The nanobody in this post covers a patch of strands and loops on a Rieske domain-containing protein from Bacteroidota. On that surface, methionine, leucine and tyrosine side chains lie next to a short loop of small residues.

Target sequence: MMHKKRLIILLVFTSAFFSCQKDTHPVPNVYVNIYINVTSTQYIELNNIGGWLYLTGGYNGIIVYRRSLNEFMAFDRACPHHPYNSPALDVDASGMLAECSDCGSSFLLYDGTVVQGPANLPLKAYRTIFDGIHLRIYN

Starting nanobody: QVQLAESGGGLVQPGGSLRLSCSASGGNVVLIIMGWYRQAPGKQRELVASIFLLGIPLTNYADSVKGRFTISRDNVEKRVYLEMNNLKPEDTAVYYCNAKRVRRDYWGQGTQVTVSS

Structure prediction before any mutation:
Amino acid sequence: MMHKKRLIILLVFTSAFFSCQKDTHPVPNVYVNIYINVTSTQYIELNNIGGWLYLTGGYNGIIVYRRSLNEFMAFDRACPHHPYNSPALDVDASGMLAECSDCGSSFLLYDGTVVQGPANLPLKAYRTIFDGIHLRIYN
Amino acid sequence: QVQLAESGGGLVQPGGSLRLSCSASGGNVVLIIMGWYRQAPGKQRELVASIFLLGIPLTNYADSVKGRFTISRDNVEKRVYLEMNNLKPEDTAVYYCNAKRVRRDYWGQGTQVTVSS
């Protein structure tokens, strides 16, 4: 008596589940789709290279950082070390690091990488597109 | 161990100029950010200017000094400079150099700047 085709179907379905696991960052995913007119006086800090400001959105707020003439970085303000139980990350006095006031982790705004632990993962980044006037921040 | 030495402070009349220098010595380490902070008597230490040391020289300035002060770097000499123009009495303070590397900060001993007529 041959085994039924049901076993083959089950194995195919289990293989498909492994291919769907791509997001392992500890900061939870939330929908982000923000448009900014950087020429608005509301966003004047973003007119300068190295300028930054906070936005509402994401899991724990967003830091926007102008890395170059044509490049913006956007990061969730949740600390990757303990995203559920921490205050939002703050930009430090230098204007170049994000810091967690709870655990003392710090991160470069230039690329989101860890400068000081205990965090060992970079900031959660959002995608950006800039056309010279309008900045879109999204995931 | 990295040591920071500040120089270039002094007494200057209002409207005058000074150039501060900070040299980094000791250890063979990569510094990420350097900056100038100041502390006036009875006040908290505050940022004056900071500069990114890797790649493009990104800068940040306190609002009170924008347009008057310029931070710059010399990677060959391992120095940072603060050009201070149109100095005002409220700029009177001890100016401290700061340097950051992965997991460490370093501070200089400070240099006095006094703006007085």
């Amino acid at each position: 008596m041959m085994h039924k085709k049901r076993l083959i179907i089950l194995l195919v379905f289990t293989s498909a589940f492994f291919s769907c696991q791509k997001d392992t960052h500890p900061v939870p995913n939330v929908y982000v789709n923000i448009y900014i007119n950087v020429t608005s006086t509301q966003y004047i800090e973003l007119n300068n290279i190295g300028g930054w400001l906070y936005l509402t959105g994401g899991y724990n707020g967003i830091i926007v950082y102008r890395r170059s003439l044509n490049e913006f970085m956007a990061f969730d303000r949740a600390c990757p070390h303990h995203p559920y139980n921490s205050p939002a990350l703050d930009v430090d006095a230098s204007g170049m690091l994000a810091e967690c006031s709870d655990c003392g982790s710090s991160f470069l705004l230039y690329d989101g990488t860890v400068v000081q632990g205990p965090a060992n993962l970079p900031l959660k980044a959002y995608r950006t597109i800039f056309d010279g006037i309008h900045l879109r921040i999204y995931n | 161990q990295v040591q920071l030495a500040e120089s270039g402070g002094g007494l200057v009349q209002p409207g005058g100029s000074l150039r501060l220098s900070c040299s980094a010595s000791g250890g063979n380490v990569v510094l990420i950010i350097m900056g100038w902070y100041r502390q006036a008597p009875g006040k908290q230490r505050e940022l004056v200017a900071s500069i990114f040391l890797l790649g493009i020289p990104l800068t940040n300035y306190a609002d009170s000094v924008k347009g008057r002060f310029t931070i710059s770097r010399d990677n060959v000499e391992k120095r940072v400079y603060l050009e201070m123009n149109n100095l005002k009495p409220e700029d009177t303070a001890v100016y401290y150099c700061n340097a950051k590397r992965v997991r460490r900060d370093y501070w200089g001993q400070g240099t006095q700047v006094t703006v007085s007529s």

Residues are numbered sequentially along each chain, not by an antibody scheme. At the start, the binder's I33 in CDR1 rests against the target's S94, M96 and L97. In CDR2, F52 meets target M96 and L108, and L58 meets target Y110. The binder's S50 and N60 hydrogen bond to the backbone of target S94, while its framework residues Y37 and L47 touch target A93 and S94.

Every structure and effect described here is computed, and no binding has been measured. Each variant edits the best binder so far, called the parent.

## Variant 1: R103L

With R103L in CDR3, the modelled interaction gets much weaker. The arginine has no steady partner in this parent, whereas leucine reaches target Q116. That added contact does not explain the decline, and the starting design stays the parent.

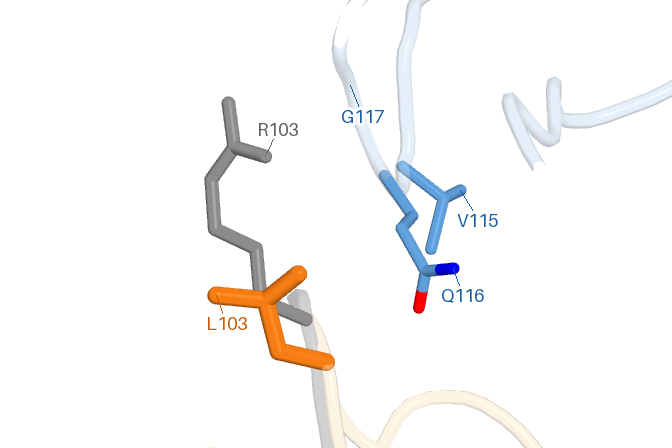
R103L near target V115, Q116 and G117, with the old side chain in gray, the new one in orange and target residues in blue. Here and below, any dashes link polar atoms that lie close in one sampled model; only those that persist from model to model count as bonds in the text.

## Variant 2: I33V and T59G

Pairing I33V in CDR1 with T59G in CDR2 is predicted to destabilize the complex greatly. The parent's I33 contacts target S94, M96 and L97, and its T59 only grazes M96. The variant cannot be placed reliably on the target. A shorter side chain at 33 or a more flexible backbone at 59 could be responsible.

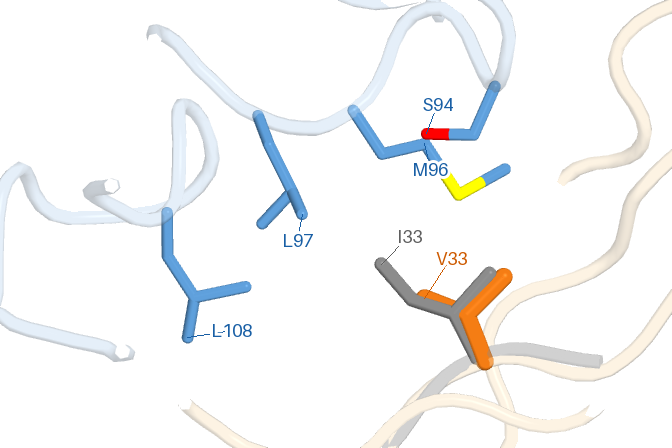
I33V laid onto the parent's pose, beside target S94, M96, L97 and L108.

## Variant 3: V102N

The CDR3 edit V102N is expected to help. Valine makes no lasting contact, but asparagine settles against target Q116, and the binder's K100 gains a salt bridge to target D92. A polar amide plausibly suits the neighboring glutamine better than a hydrocarbon does. This variant becomes the parent.

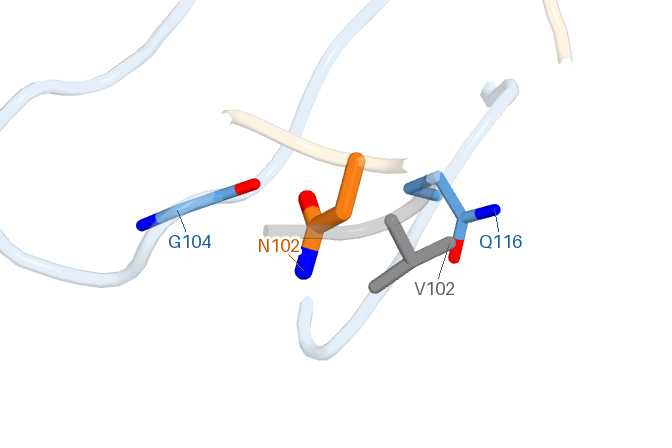
V102N near target G104 and Q116, with the old binder laid onto the new pose.

## Variant 4: I51F, T59A and K100H

Combining I51F and T59A in CDR2 with K100H in CDR3 makes the modelled interaction stronger. Positions 51 and 59 only brush target M96, before and after. The lysine lies against target D92 and L97 and forms salt bridges to D92 and E99, all of which histidine trades for a hydrogen bond to E99.

Elsewhere, the binder's I32, I56 and L58 gain contacts with target L97, Y110 and M96, respectively, while its Y37 and S50 let go of target A93 and S94. The added hydrophobic packing may outweigh the losses, though no single edit can be credited. All three carry forward.

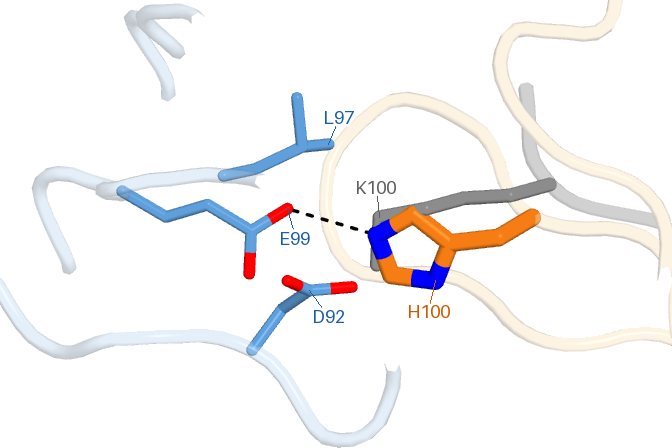
K100H with target D92, L97 and E99.

## Variant 5: I32T and H100F

Together, I32T in CDR1 and H100F in CDR3 are expected to hurt badly. No dependable pose emerges, but the parent suggests two possible reasons. Threonine puts a hydroxyl where isoleucine meets the target's nonpolar L97 and V115, and phenylalanine cannot supply histidine's hydrogen bond to target E99.

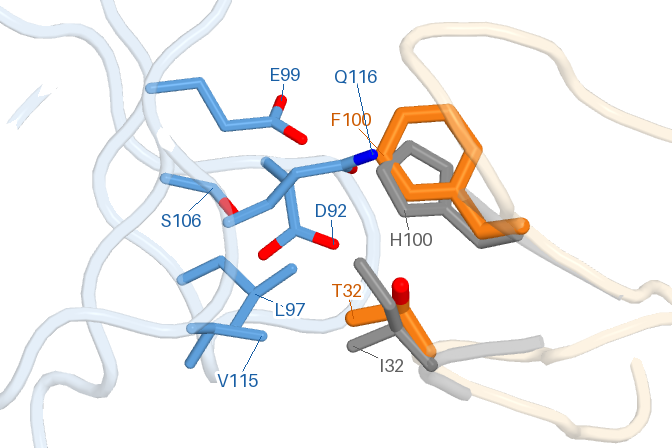
H100F and I32T overlaid on the parent's pose, near target D92, L97, E99 and V115.

## Variant 6: A59L and N102M

The modelled interaction weakens sharply with A59L in CDR2 and N102M in CDR3. Position 59 still grazes target M96, and 102 still meets target Q116. However, the binder's L58 and N60 both lose M96, even as its Y37 regains target A93. The bulkier leucine may disturb its neighbors, or the loss of the amide at 102 may matter.

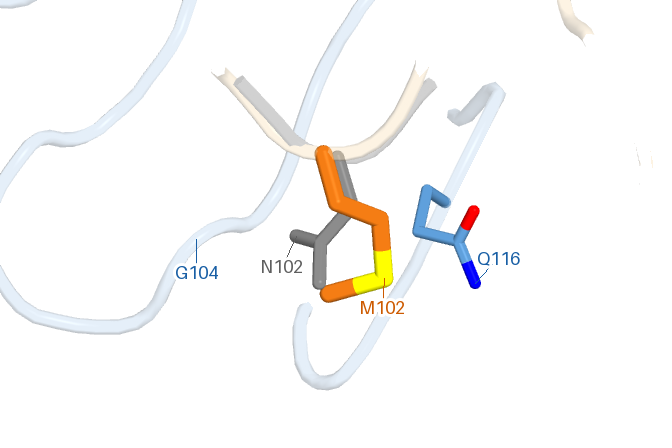
N102M beside target G104 and Q116.

## Variant 7: I32L, L58R and R103P

One edit in each CDR, I32L, L58R and R103P, gives a large predicted destabilization. The binder shifts, and L32 keeps target L97 but swaps V115 for Q116. R58 holds target Y110 and loses M96, while proline gives up the contacts that the parent's R103 now makes with target E99 and S101. The binder's I56 and N102 also lose their partners, so the damage is hard to assign.

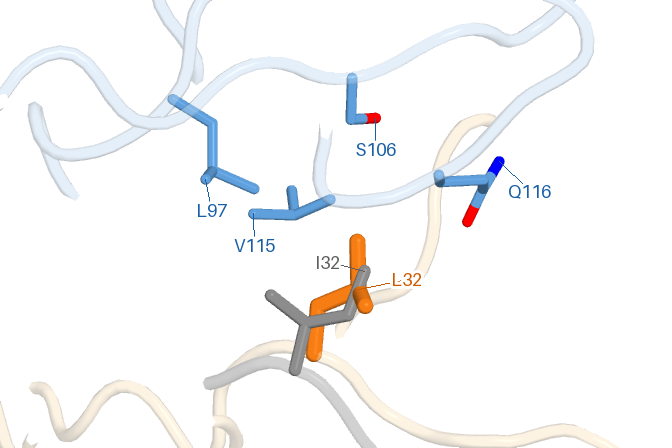
I32L among target L97, S106, V115 and Q116.

## Variant 8: R103S

On its own, R103S in CDR3 is expected to hurt. Serine hydrogen bonds to target E99, whereas arginine lies along both E99 and S101. The new bond apparently does not make up for a long, positive side chain beside an acidic residue.

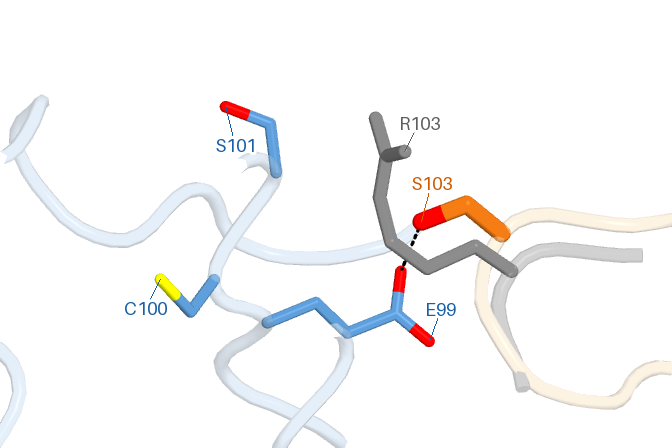
R103S with target E99, C100 and S101.

## Variant 9: F52N, I56W and A59G

The CDR2 edits F52N, I56W and A59G leave the modelled interaction far weaker, with no reliable placement of the binder. In the parent, F52 covers target M96, L108 and V115, I56 touches target Y110, and A59 skims M96. Losing the ring at 52 is a plausible cause, but tryptophan's bulk and glycine's flexibility could contribute.

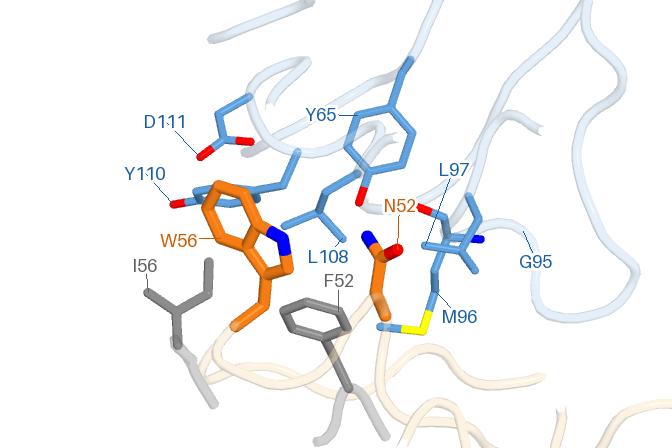
F52N and I56W laid onto the parent's pose, near target M96, L97, L108 and Y110.

## Variant 10: L31F and I33T

In CDR1, L31F and I33T are predicted to stabilize the complex. Neither side chain at 31 has a steady target contact. Threonine at 33 keeps target M96 but releases S94 and L97, while the binder's Y37 and S50 return to target A93 and S94. The smaller residue may let that loop settle closer, although an indirect effect of F31 is also possible. Both edits join the parent.

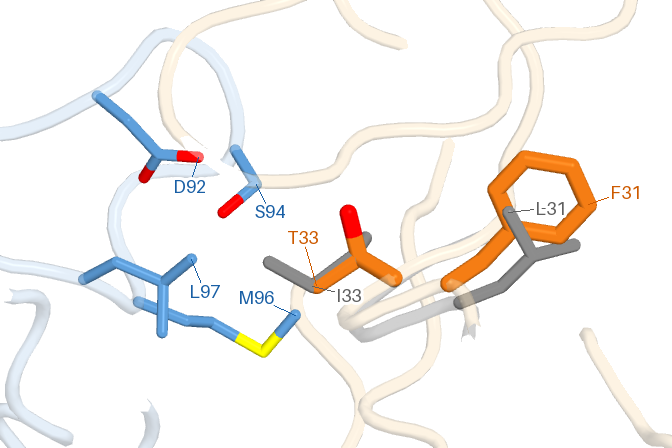
I33T and L31F with target D92, S94, M96 and L97.

## Variant 11: T33I and H100Y

Applying T33I in CDR1 and H100Y in CDR3 is expected to hurt a great deal. The pose becomes uncertain, so the parent's contacts with target M96 and E99 cannot be followed. Because earlier parents accommodate I33, suspicion falls on tyrosine, which may be too large to stand in for histidine beside E99.

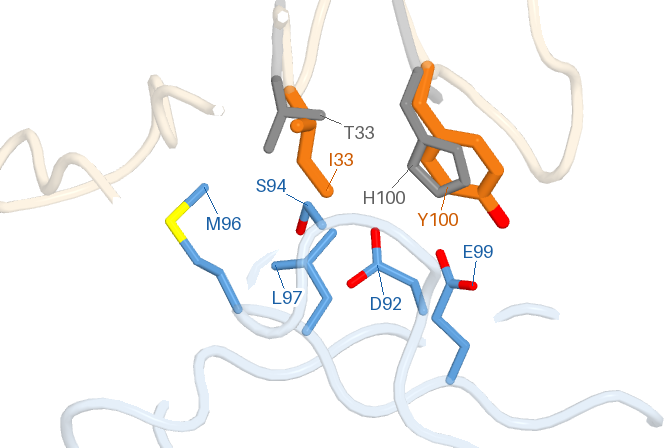
T33I and H100Y overlaid on the parent's pose, near target S94, M96, L97 and E99.

## Variant 12: I32L, T33S and R103S

A much weaker modelled interaction follows from I32L and T33S in CDR1 plus R103S in CDR3. In the parent, these positions touch target L97 and V115, M96, and E99 and S101, respectively. The variant has no trustworthy pose. R103S is unfavorable alone in an earlier parent, and reshaping CDR1 may add to the cost.

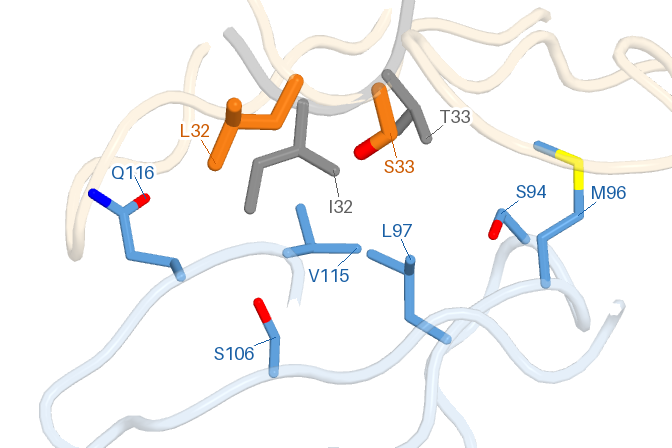
I32L and T33S laid onto the parent's pose, near target S94, M96, L97 and V115.

## Variant 13: F52E

F52E in CDR2 is predicted to destabilize the complex severely, and the binder finds no clear position. The edit replaces the ring lying on target M96, L108 and V115 with a carboxylate. Burying that charge among nonpolar side chains is probably costly, on top of the lost packing.

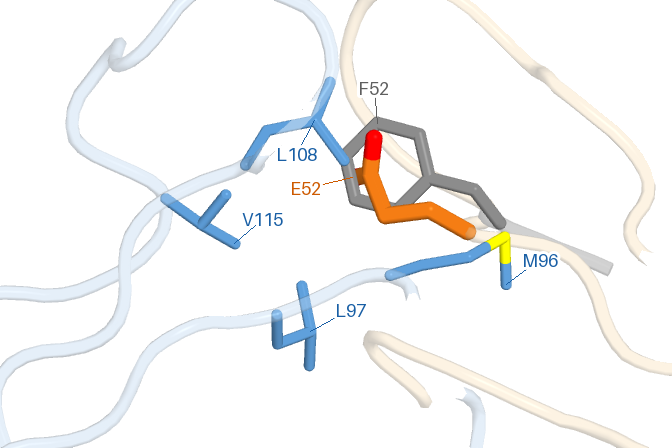
F52E overlaid on the parent's pose, beside target M96, L97, L108 and V115.

## Variant 14: I32F

With I32F in CDR1, the modelled interaction gets far weaker. Isoleucine fits against target L97 and V115, but phenylalanine yields no convincing pose. Both are hydrophobic, so size and shape seem to matter here.

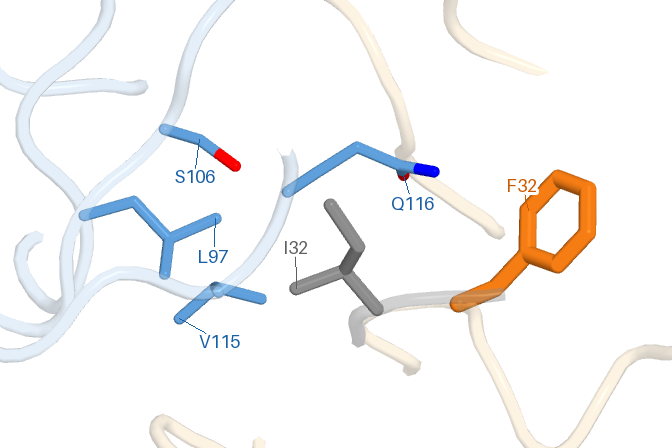
I32F laid onto the parent's pose, among target L97, S106, V115 and Q116.

## Variant 15: F51L, L54P and L58R

The CDR2 trio F51L, L54P and L58R is expected to hurt substantially. Position 51 still skims target M96, and proline loses a faint touch on target V115. Arginine keeps target Y110 but gives up leucine's contacts with M96 and L108. The binder's I56 and N102 also part from target Y110 and Q116. Variant 7 shows similar losses, which points toward L58R, although that edit is never tested alone.

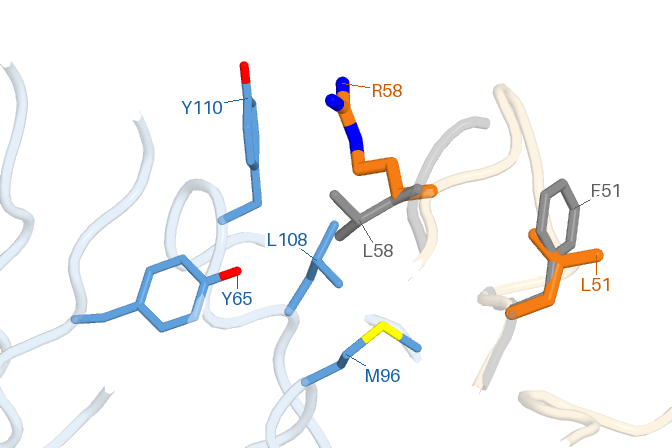
L58R and F51L with target Y65, M96, L108 and Y110.

## The best design

Variant 10 is the best overall, with a modelled interaction much stronger than the starting design's and a confidently predicted interface. It carries L31F, I33T, I51F, T59A, K100H and V102N.

Final sequence: QVQLAESGGGLVQPGGSLRLSCSASGGNVVFITMGWYRQAPGKQRELVASFFLLGIPLANYADSVKGRFTISRDNVEKRVYLEMNNLKPEDTAVYYCNAHRNRRDYWGQGTQVTVSS

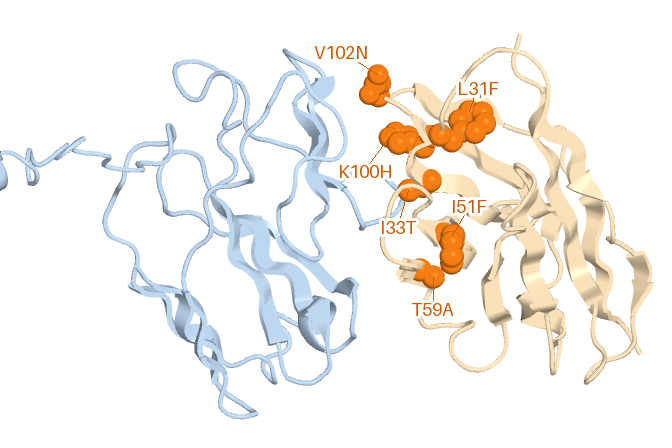
The final complex, with the target in pale blue, the binder in pale orange and side chains that differ from the start as orange spheres.

## What this target wants

The predictions favor well-fitted hydrophobic cover for the target's M96, L97, L108, Y110 and V115. The binder supplies it with isoleucine at 32, an aromatic ring at 52 and aliphatic side chains at 56 and 58, alongside a small threonine at 33.

Around that core, they favor polar CDR3 residues: H100 to hydrogen bond with target E99, N102 against target Q116, and a long R103 along target E99 and S101. The binder's unedited Y37, L47, S50 and N60 hold the target loop at A93 and S94, while its D63 and K66 hydrogen bond to target N48 and the backbone of I49.

Single edits argue against a negative charge at binder position 52, a bulky ring at 32, and leucine or serine at 103. Combined edits suggest, less directly, avoiding arginine at 58, glycine at 59, and phenylalanine or tyrosine at 100.